Amicyanin is a small copper-binding protein, and the version targeted here comes from Actinomycetes. The site of interest is a patch of its surface loops.

Target sequence: MVAVSILTIAAGCSSEPDIDATVLISNVRFDPQEVSIPVGGTVEWQFNDGGLLHEVHADGVFDSGVNGDSTFRYTFDTPGDVEYHCSIHPYMSGTVHVG

Starting minibinder, 94 residues: QTKKEKRALVRKFKKMAKLTEKGAKKAVKMPKKKALFRIRLFKMDIKIEYYRVRDKILEDEDEDNEELLEELEEIYEETMEILEEYEEEIKENQ

A model of the two together, with the target as the first chain:
């Protein structure tokens, strides 16, 4: 009896979500400032502002923490508009339209 | 506001300061005008956050605040000194 260890060489599983929208954080801005995605969609924020620190924060929804050269992803399961901002630079804000 | 919450604010500021030093080290390598702009933004961001955390700690009168404020100020002064050194280095480059 051979137990086929299936190959579950689990490395074969894709666990990465499809990215429905990308927001670039550069020049002290969220670009684009507004994105629209379907319910269940994922947004990726790319921190690429020459090491300048930012934060993607939607009160009660998500908080990327302070970052300089990374990415942050969030999957939106509730329809509606989600407003967010940088806690370090409060004049930096954006909106995700879900639905 | 608990002493634990105030201490967490200081730890978050320390993390921000360390990340700022890392980012500033990268920024020094940029073209002169861009590097100066970045360093000055780093200085502004650290200064604003320092006063925000300091004011948060001072919302109540507590003798235990003194230790936290001293630690906060030490982190701030060390970080600003490093950023000022980078800024001067950039200004002196040809």
């Amino acid at each position: 009896m051979v137990a086929v260890s299936i190959l579950t060489i689990a490395a074969g599983c894709s666990s990465e979500p499809d990215i429905d929208a990308t927001v670039l954080i550069s020049n002290v801005r969220f670009d684009p400032q507004e994105v629209s995605i379907p319910v269940g969609g994922t947004v990726e924020w790319q921190f690429n502002d020459g090491g300048l620190l930012h934060e993607v924060h939607a009160d009660g929804v998500f908080d990327s923490g302070v970052n300089g050269d990374s990415t942050f992803r969030y999957t939106f399961d509730t329809p509606g508009d989600v407003e967010y901002h940088c806690s370090i630079h409060p004049y930096m804000s954006g909106t995700v339209h879900v639905g | 506001q608990t002493k634990k919450e105030k201490r967490a604010l200081v730890r978050k500021f320390k993390k921000m300061a360390k990340l700022t030093e890392k980012g500033a080290k990268k920024a020094v390598k940029m073209p002169k005008k861009k590097a100066l702009f970045r360093i000055r933004l780093f200085k502004m961001d650290i200064k604003i956050e320092y006063y925000r955390v300091r004011d948060k700690i001072l919302e109540d009168e507590d003798e235990d605040n003194e230790e936290l404020l001293e630690e906060l100020e030490e982190i701030y002064e060390e970080t600003m000194e490093i950023l000022e050194e980078y800024e001067e280095e950039i200004k002196e480059n040809q």

The site comprises target D49 to L53, E55, G65 to D69 and S87 to H89, a mix of glycines, aliphatic side chains and polar groups. All structures and outcomes below are computed, and real binding may differ.

The first mutant, L41I, moves a side-chain branch in the binder's second helix. The starting design has no reliable placement on the target, so L41 has no assignable partners. The ranking is essentially unchanged. Placement remains uncertain, and the starting design stays the current lead.

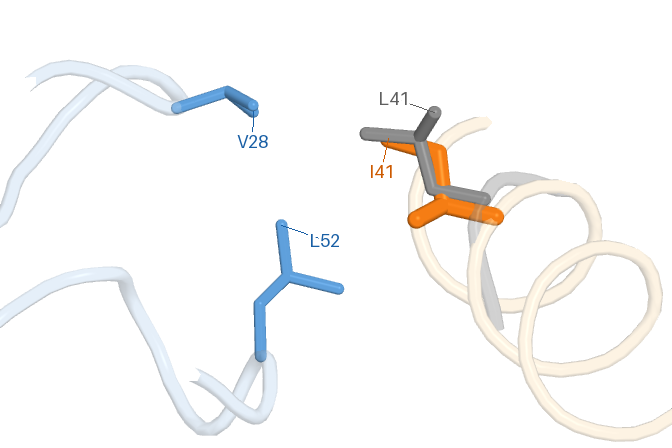
Binder L41I near target V28 and L52, with the old side chain gray, the new one orange and target residues blue. Only one of the repeated predictions is pictured each time, with dashes for its possible hydrogen bonds; some don't hold up in repeat predictions, and the text doesn't count them.

L19P/R38M/L41F/D45F alters the first two helices, again at positions without defined contacts. It ranks worse. This mutant is also unplaced, though proline may disrupt the first helix.

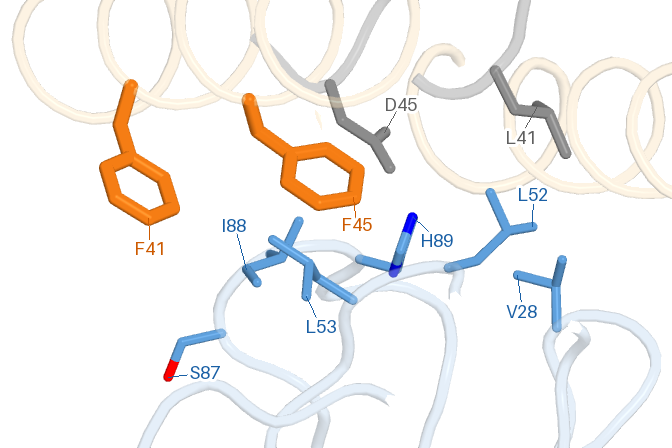
Binder D45F and L41F near target L52, L53, I88 and H89.

L19M/L41A exchanges two leucines for a flexible methionine and a small alanine. The result is a poorer predicted binder, with no dependable interface to explain why.

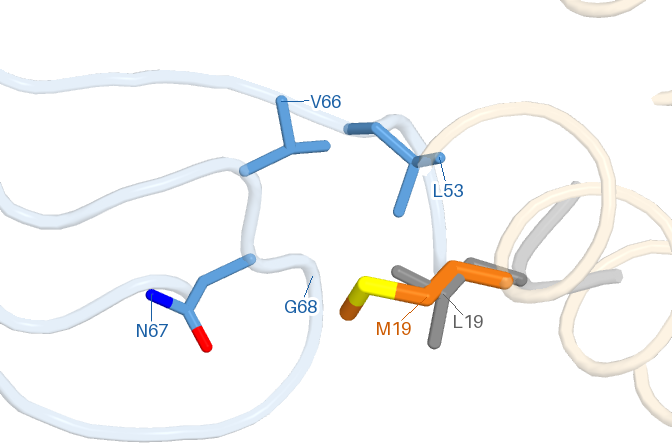
Binder L19M near target L53, V66, N67 and G68.

K12A removes a long, positive side chain from the first helix. This is a predicted loss, which contacts cannot explain because neither design docks convincingly.

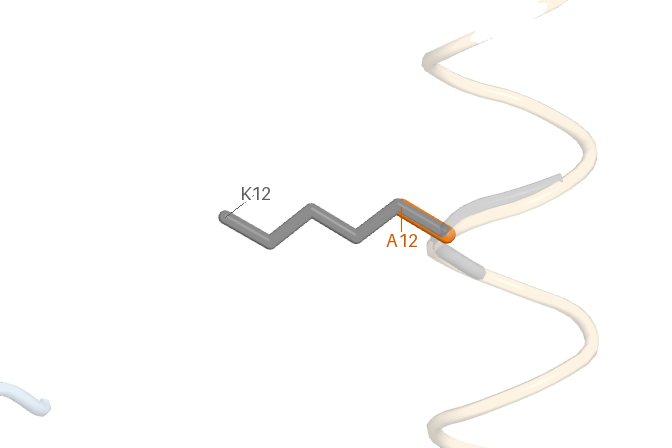
Binder K12A, with the old binder overlaid on the new pose.

L19I/I48F puts a beta-branched residue in the first helix and an aromatic ring in the second. It is predicted to bind far more tightly and becomes the current lead. A defined interface appears, with binder I19 against target G51, G68 and D69, and binder F48 against target I88. Glycines leave backbone exposed, and isoleucine may fit that surface well, but the credit cannot be divided between the two mutations.

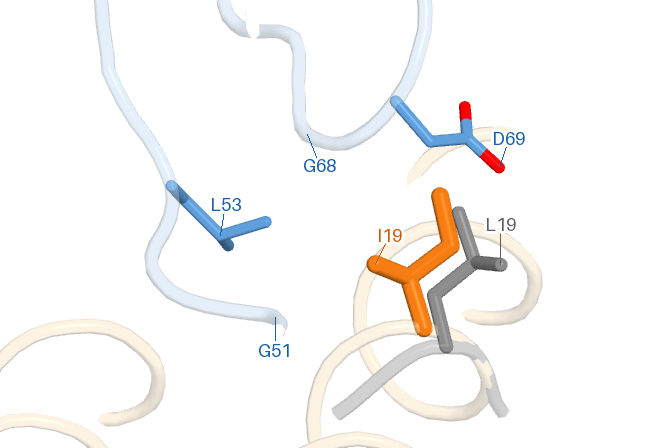
Binder L19I near target G51, G68 and D69, with the old binder overlaid on the new pose.

I19V trims one carbon from the side chain touching target G51, G68 and D69. The mutant ranks worse. Valine reaches both glycines but not D69, and binder T20 loses its hydrogen bond to the target G51 backbone. Isoleucine's extra reach seems useful.

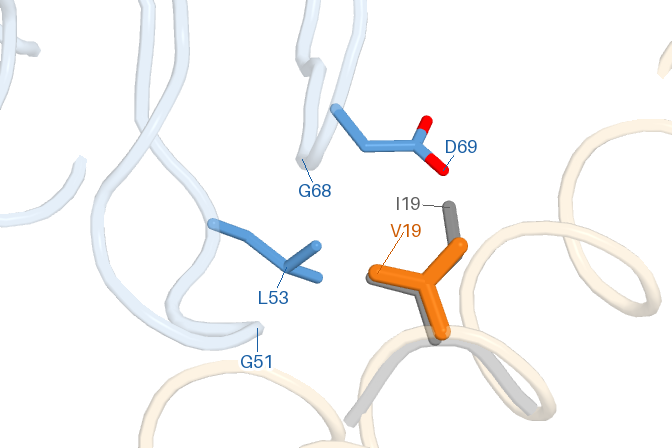
Binder I19V beside target G51, L53, G68 and D69.

R38H/F42I/D45E/E49K changes the second helix's contact face. In the current lead, R38 forms a salt bridge and a backbone hydrogen bond with target D49 and touches L52, while F42 covers target G50 to L52. Binder D45 hydrogen-bonds to target H89 and the L53 backbone, and E49 rests on target V66. The predicted loss is large, and the binder is no longer reliably placed. Disturbing several polar contacts at once is a plausible cause.

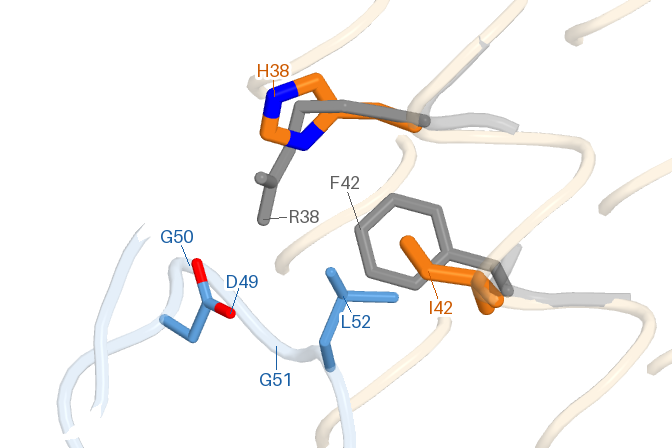
Binder R38H and F42I, overlaid on the earlier pose, near target D49 to L52.

K12N/F48D replaces a lysine that hydrogen-bonds to the target V66 backbone and the ring lying on target I88. This is a far poorer predicted binder. N12 only grazes V66, and D48 finds no lasting partner. Binder T20 also loses its bond to target G51, and binder D45 its hold on target L53. Asparagine is probably too short, and a carboxylate is ill suited to a hydrophobic neighbor.

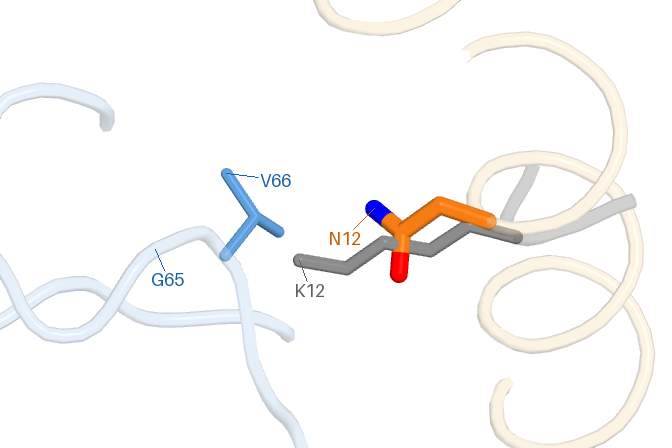
Binder K12N beside target G65 and V66.

T2S/I19L/F48I/D55K changes two residues without steady contacts and restores the starting residues at 19 and 48, which face the target's glycines and I88. It ranks far worse. The defined pose disappears, probably because of the reversions, since the starting design lacks one too.

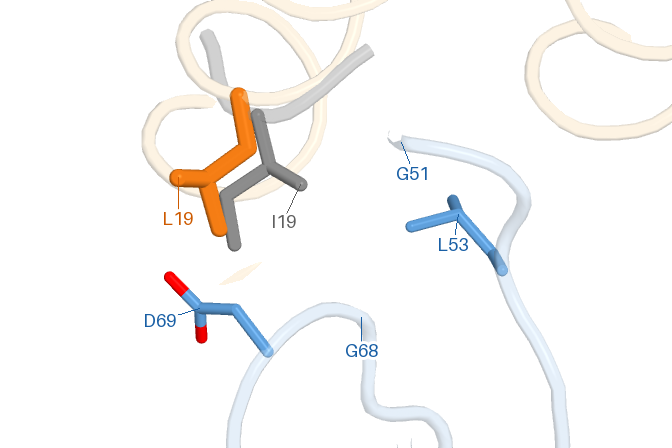
Binder I19L, overlaid on the earlier pose, near target G51, G68 and D69.

K12R/G23Q/L41F/F42L alters the lysine bonded to target V66, a glycine skimming target G50 and G51, and two residues resting on target L52. The mutant is far inferior by the score and has no trustworthy placement. Larger residues at 23 and 41 might crowd the target loop, though no single mutation can be blamed.

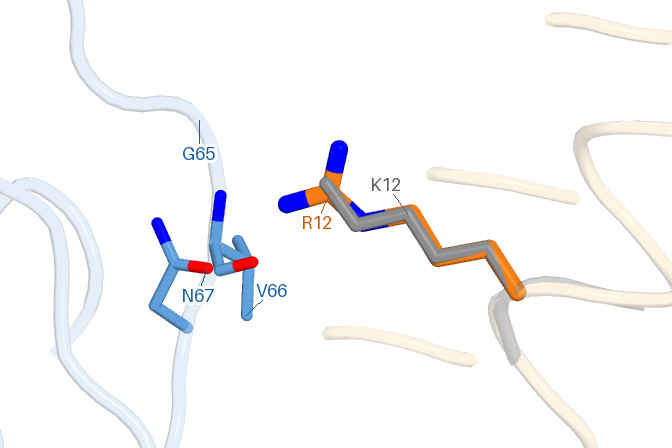
Binder K12R, overlaid on the earlier pose, near target G65, V66 and N67.

K12L changes only the lysine that bonds to the target V66 backbone. It is predicted to bind more weakly. Leucine makes no stable contact, and the bond from binder T20 to target G51 also goes. A long hydrogen-bond donor appears to suit position 12, consistent with the alanine and asparagine mutants.

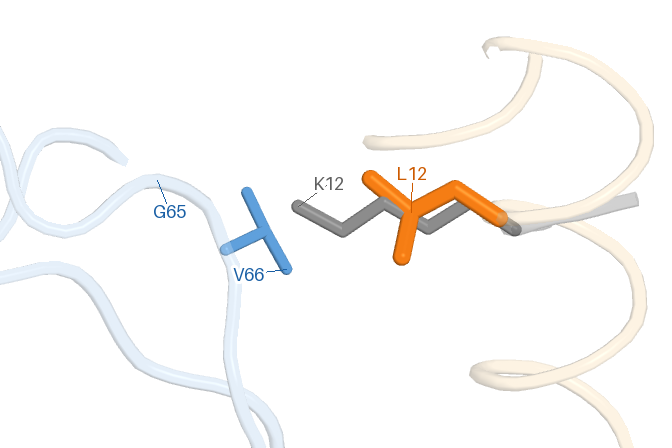
Binder K12L beside target G65 and V66.

T20V swaps a hydroxyl for a methyl in the residue that hydrogen-bonds to the target G51 backbone. This is a predicted gain, and the mutant becomes the current lead. V20 now sits against target L53. A hydrogen bond must repay the cost of stripping water from its partners, so a similarly shaped nonpolar residue may be worth more here.

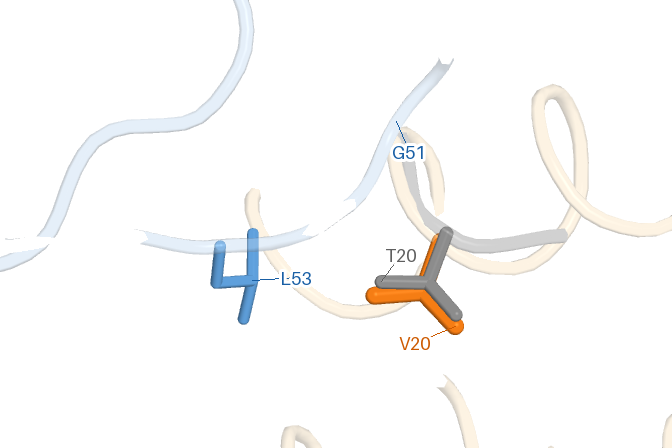
Binder T20V beside target G51 and L53.

V20T/F48M replaces that valine on target L53 and the ring now touching target S87 and I88. The mutant ranks far worse. T20 merely brushes G51 and L53, while M48 keeps only I88. Reversing T20V likely accounts for part of the loss, and methionine may add to it.

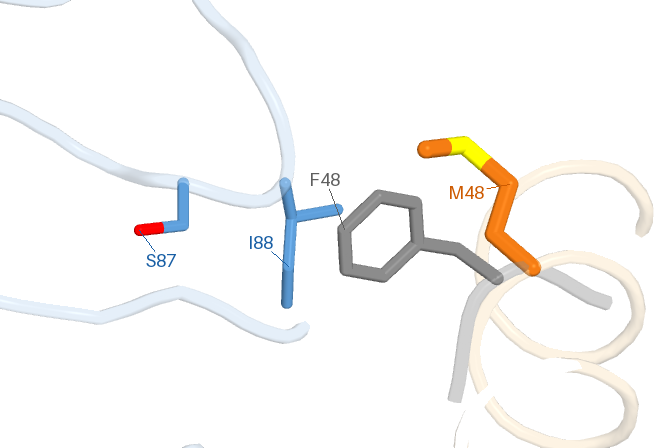
Binder F48M beside target S87 and I88.

I19V/R38M/F42I/E49D shrinks four side chains that together contact target D49, G51, L52, V66, G68 and D69. A large predicted loss follows. V19 loses target G51, M38 loses target D49, I42 loses target L52, and the binder's new aspartate scarcely reaches target L53 and V66. These thinner contacts probably add up.

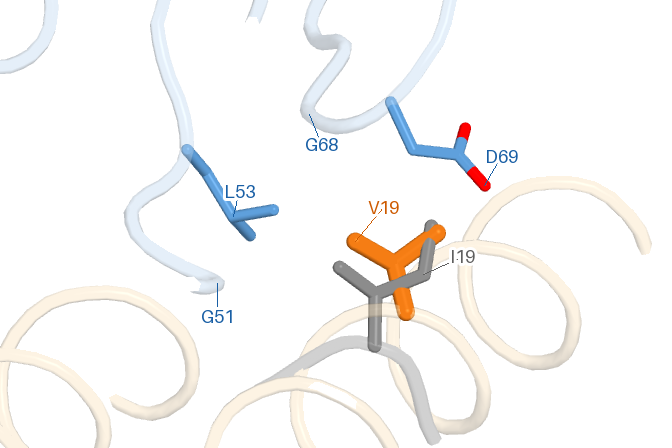
Binder I19V with target G51, L53, G68 and D69.

F37N/F42L/F48I/E49L replaces three rings and a glutamate. F37 has no regular partner, F42 touches target G51 and L52, F48 touches target S87 and I88, and E49 touches target V66. The mutant is a better predicted binder and becomes the current lead. L42 and L49 keep their predecessors' partners, I48 keeps I88, and N37 stays clear. Binder R38 trades its bonds with target D49 for a hydrogen bond to the G50 backbone. Leucine may suit the nonpolar V66 better than glutamate does, but its contribution is not isolated.

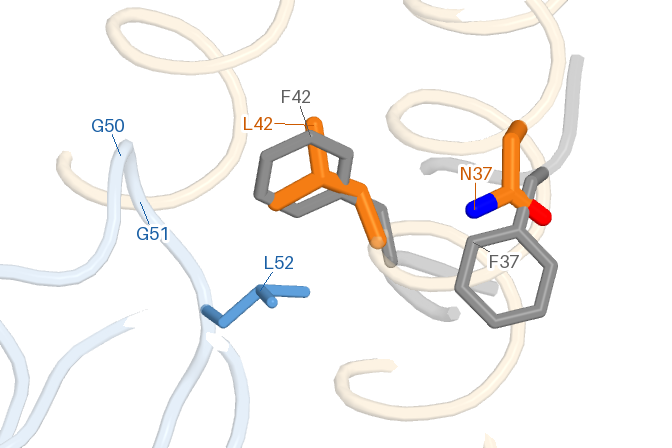
Binder F42L and F37N, with target G50, G51 and L52.

I19A cuts the side chain spanning target G51, G68 and D69 back to a methyl. It is inferior by the score. Alanine retains only a glancing contact with G51, suggesting, as valine does, that this space needs filling.

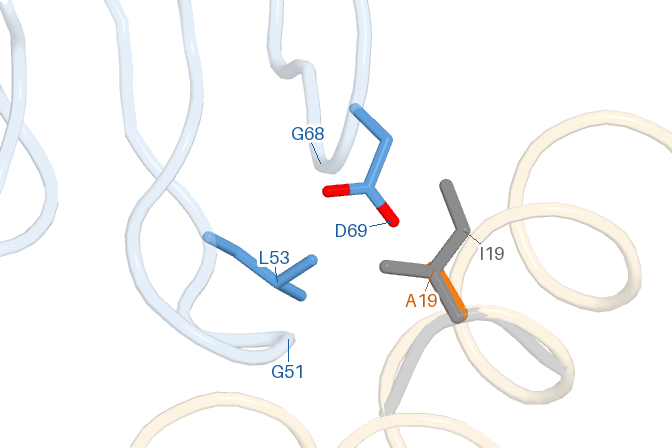
Binder I19A beside target G51, L53, G68 and D69.

M16F puts a rigid ring where a first-helix methionine lies across target L53, V66 and N67. The mutant is predicted to bind more weakly. F16 keeps L53 and V66 but loses N67. Binder K12 also loses its hydrogen bond, and binder D45 and I48 lose their packing against target L53 and I88, respectively. The ring may nudge both helices out of position.

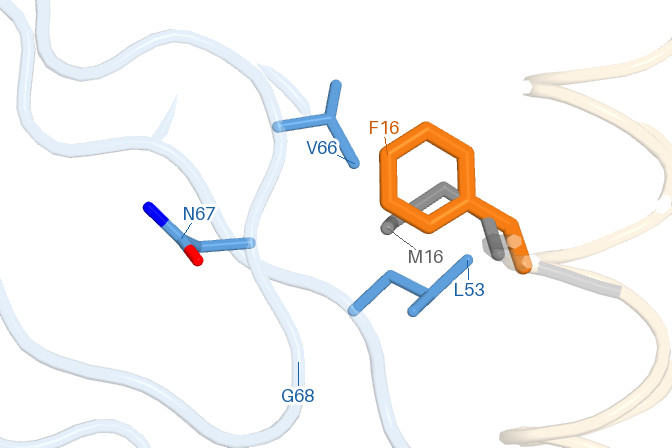
Binder M16F beside target L53, V66, N67 and G68.

The best design overall carries L19I/T20V/F37N/F42L/E49L, with position 48 back at its original isoleucine. It ranks far better than the start and has a confidently predicted interface.

Final sequence: QTKKEKRALVRKFKKMAKIVEKGAKKAVKMPKKKALNRIRLLKMDIKILYYRVRDKILEDEDEDNEELLEELEEIYEETMEILEEYEEEIKENQ

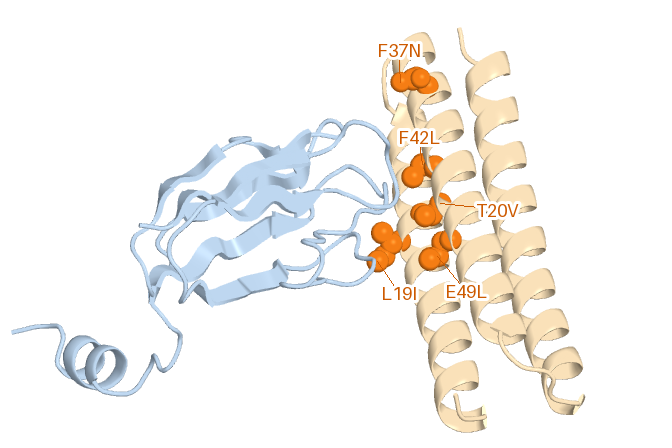
The final complex, with the target pale blue, the binder pale orange and side chains that differ from the start as orange spheres.

The predictions favor two helices that lay aliphatic side chains against the target's loops. On the first, they favor isoleucine at 19 over target G51, G68 and D69, valine at 20 against target L53, and flexible methionine at 16 across target L53, V66 and N67. On the second, L41 and L42 cover target L52, L49 meets target V66, and position 48 meets target I88 with either isoleucine or phenylalanine. These second-helix preferences are less certain because they come from combined mutations.

Polar contacts complete the modelled interface. Binder K12, R38 and D45 hydrogen-bond to the target backbone at V66, G50 and L53, respectively. D45 also bonds to target H89, and binder R52, never varied, forms a salt bridge with target E55.

The predictions disfavor smaller residues at 19, phenylalanine at 16, threonine at 20 and nonpolar replacements for K12. More tentatively, they also argue against aspartate at 48, bulk at 23, and replacing R38 or D45.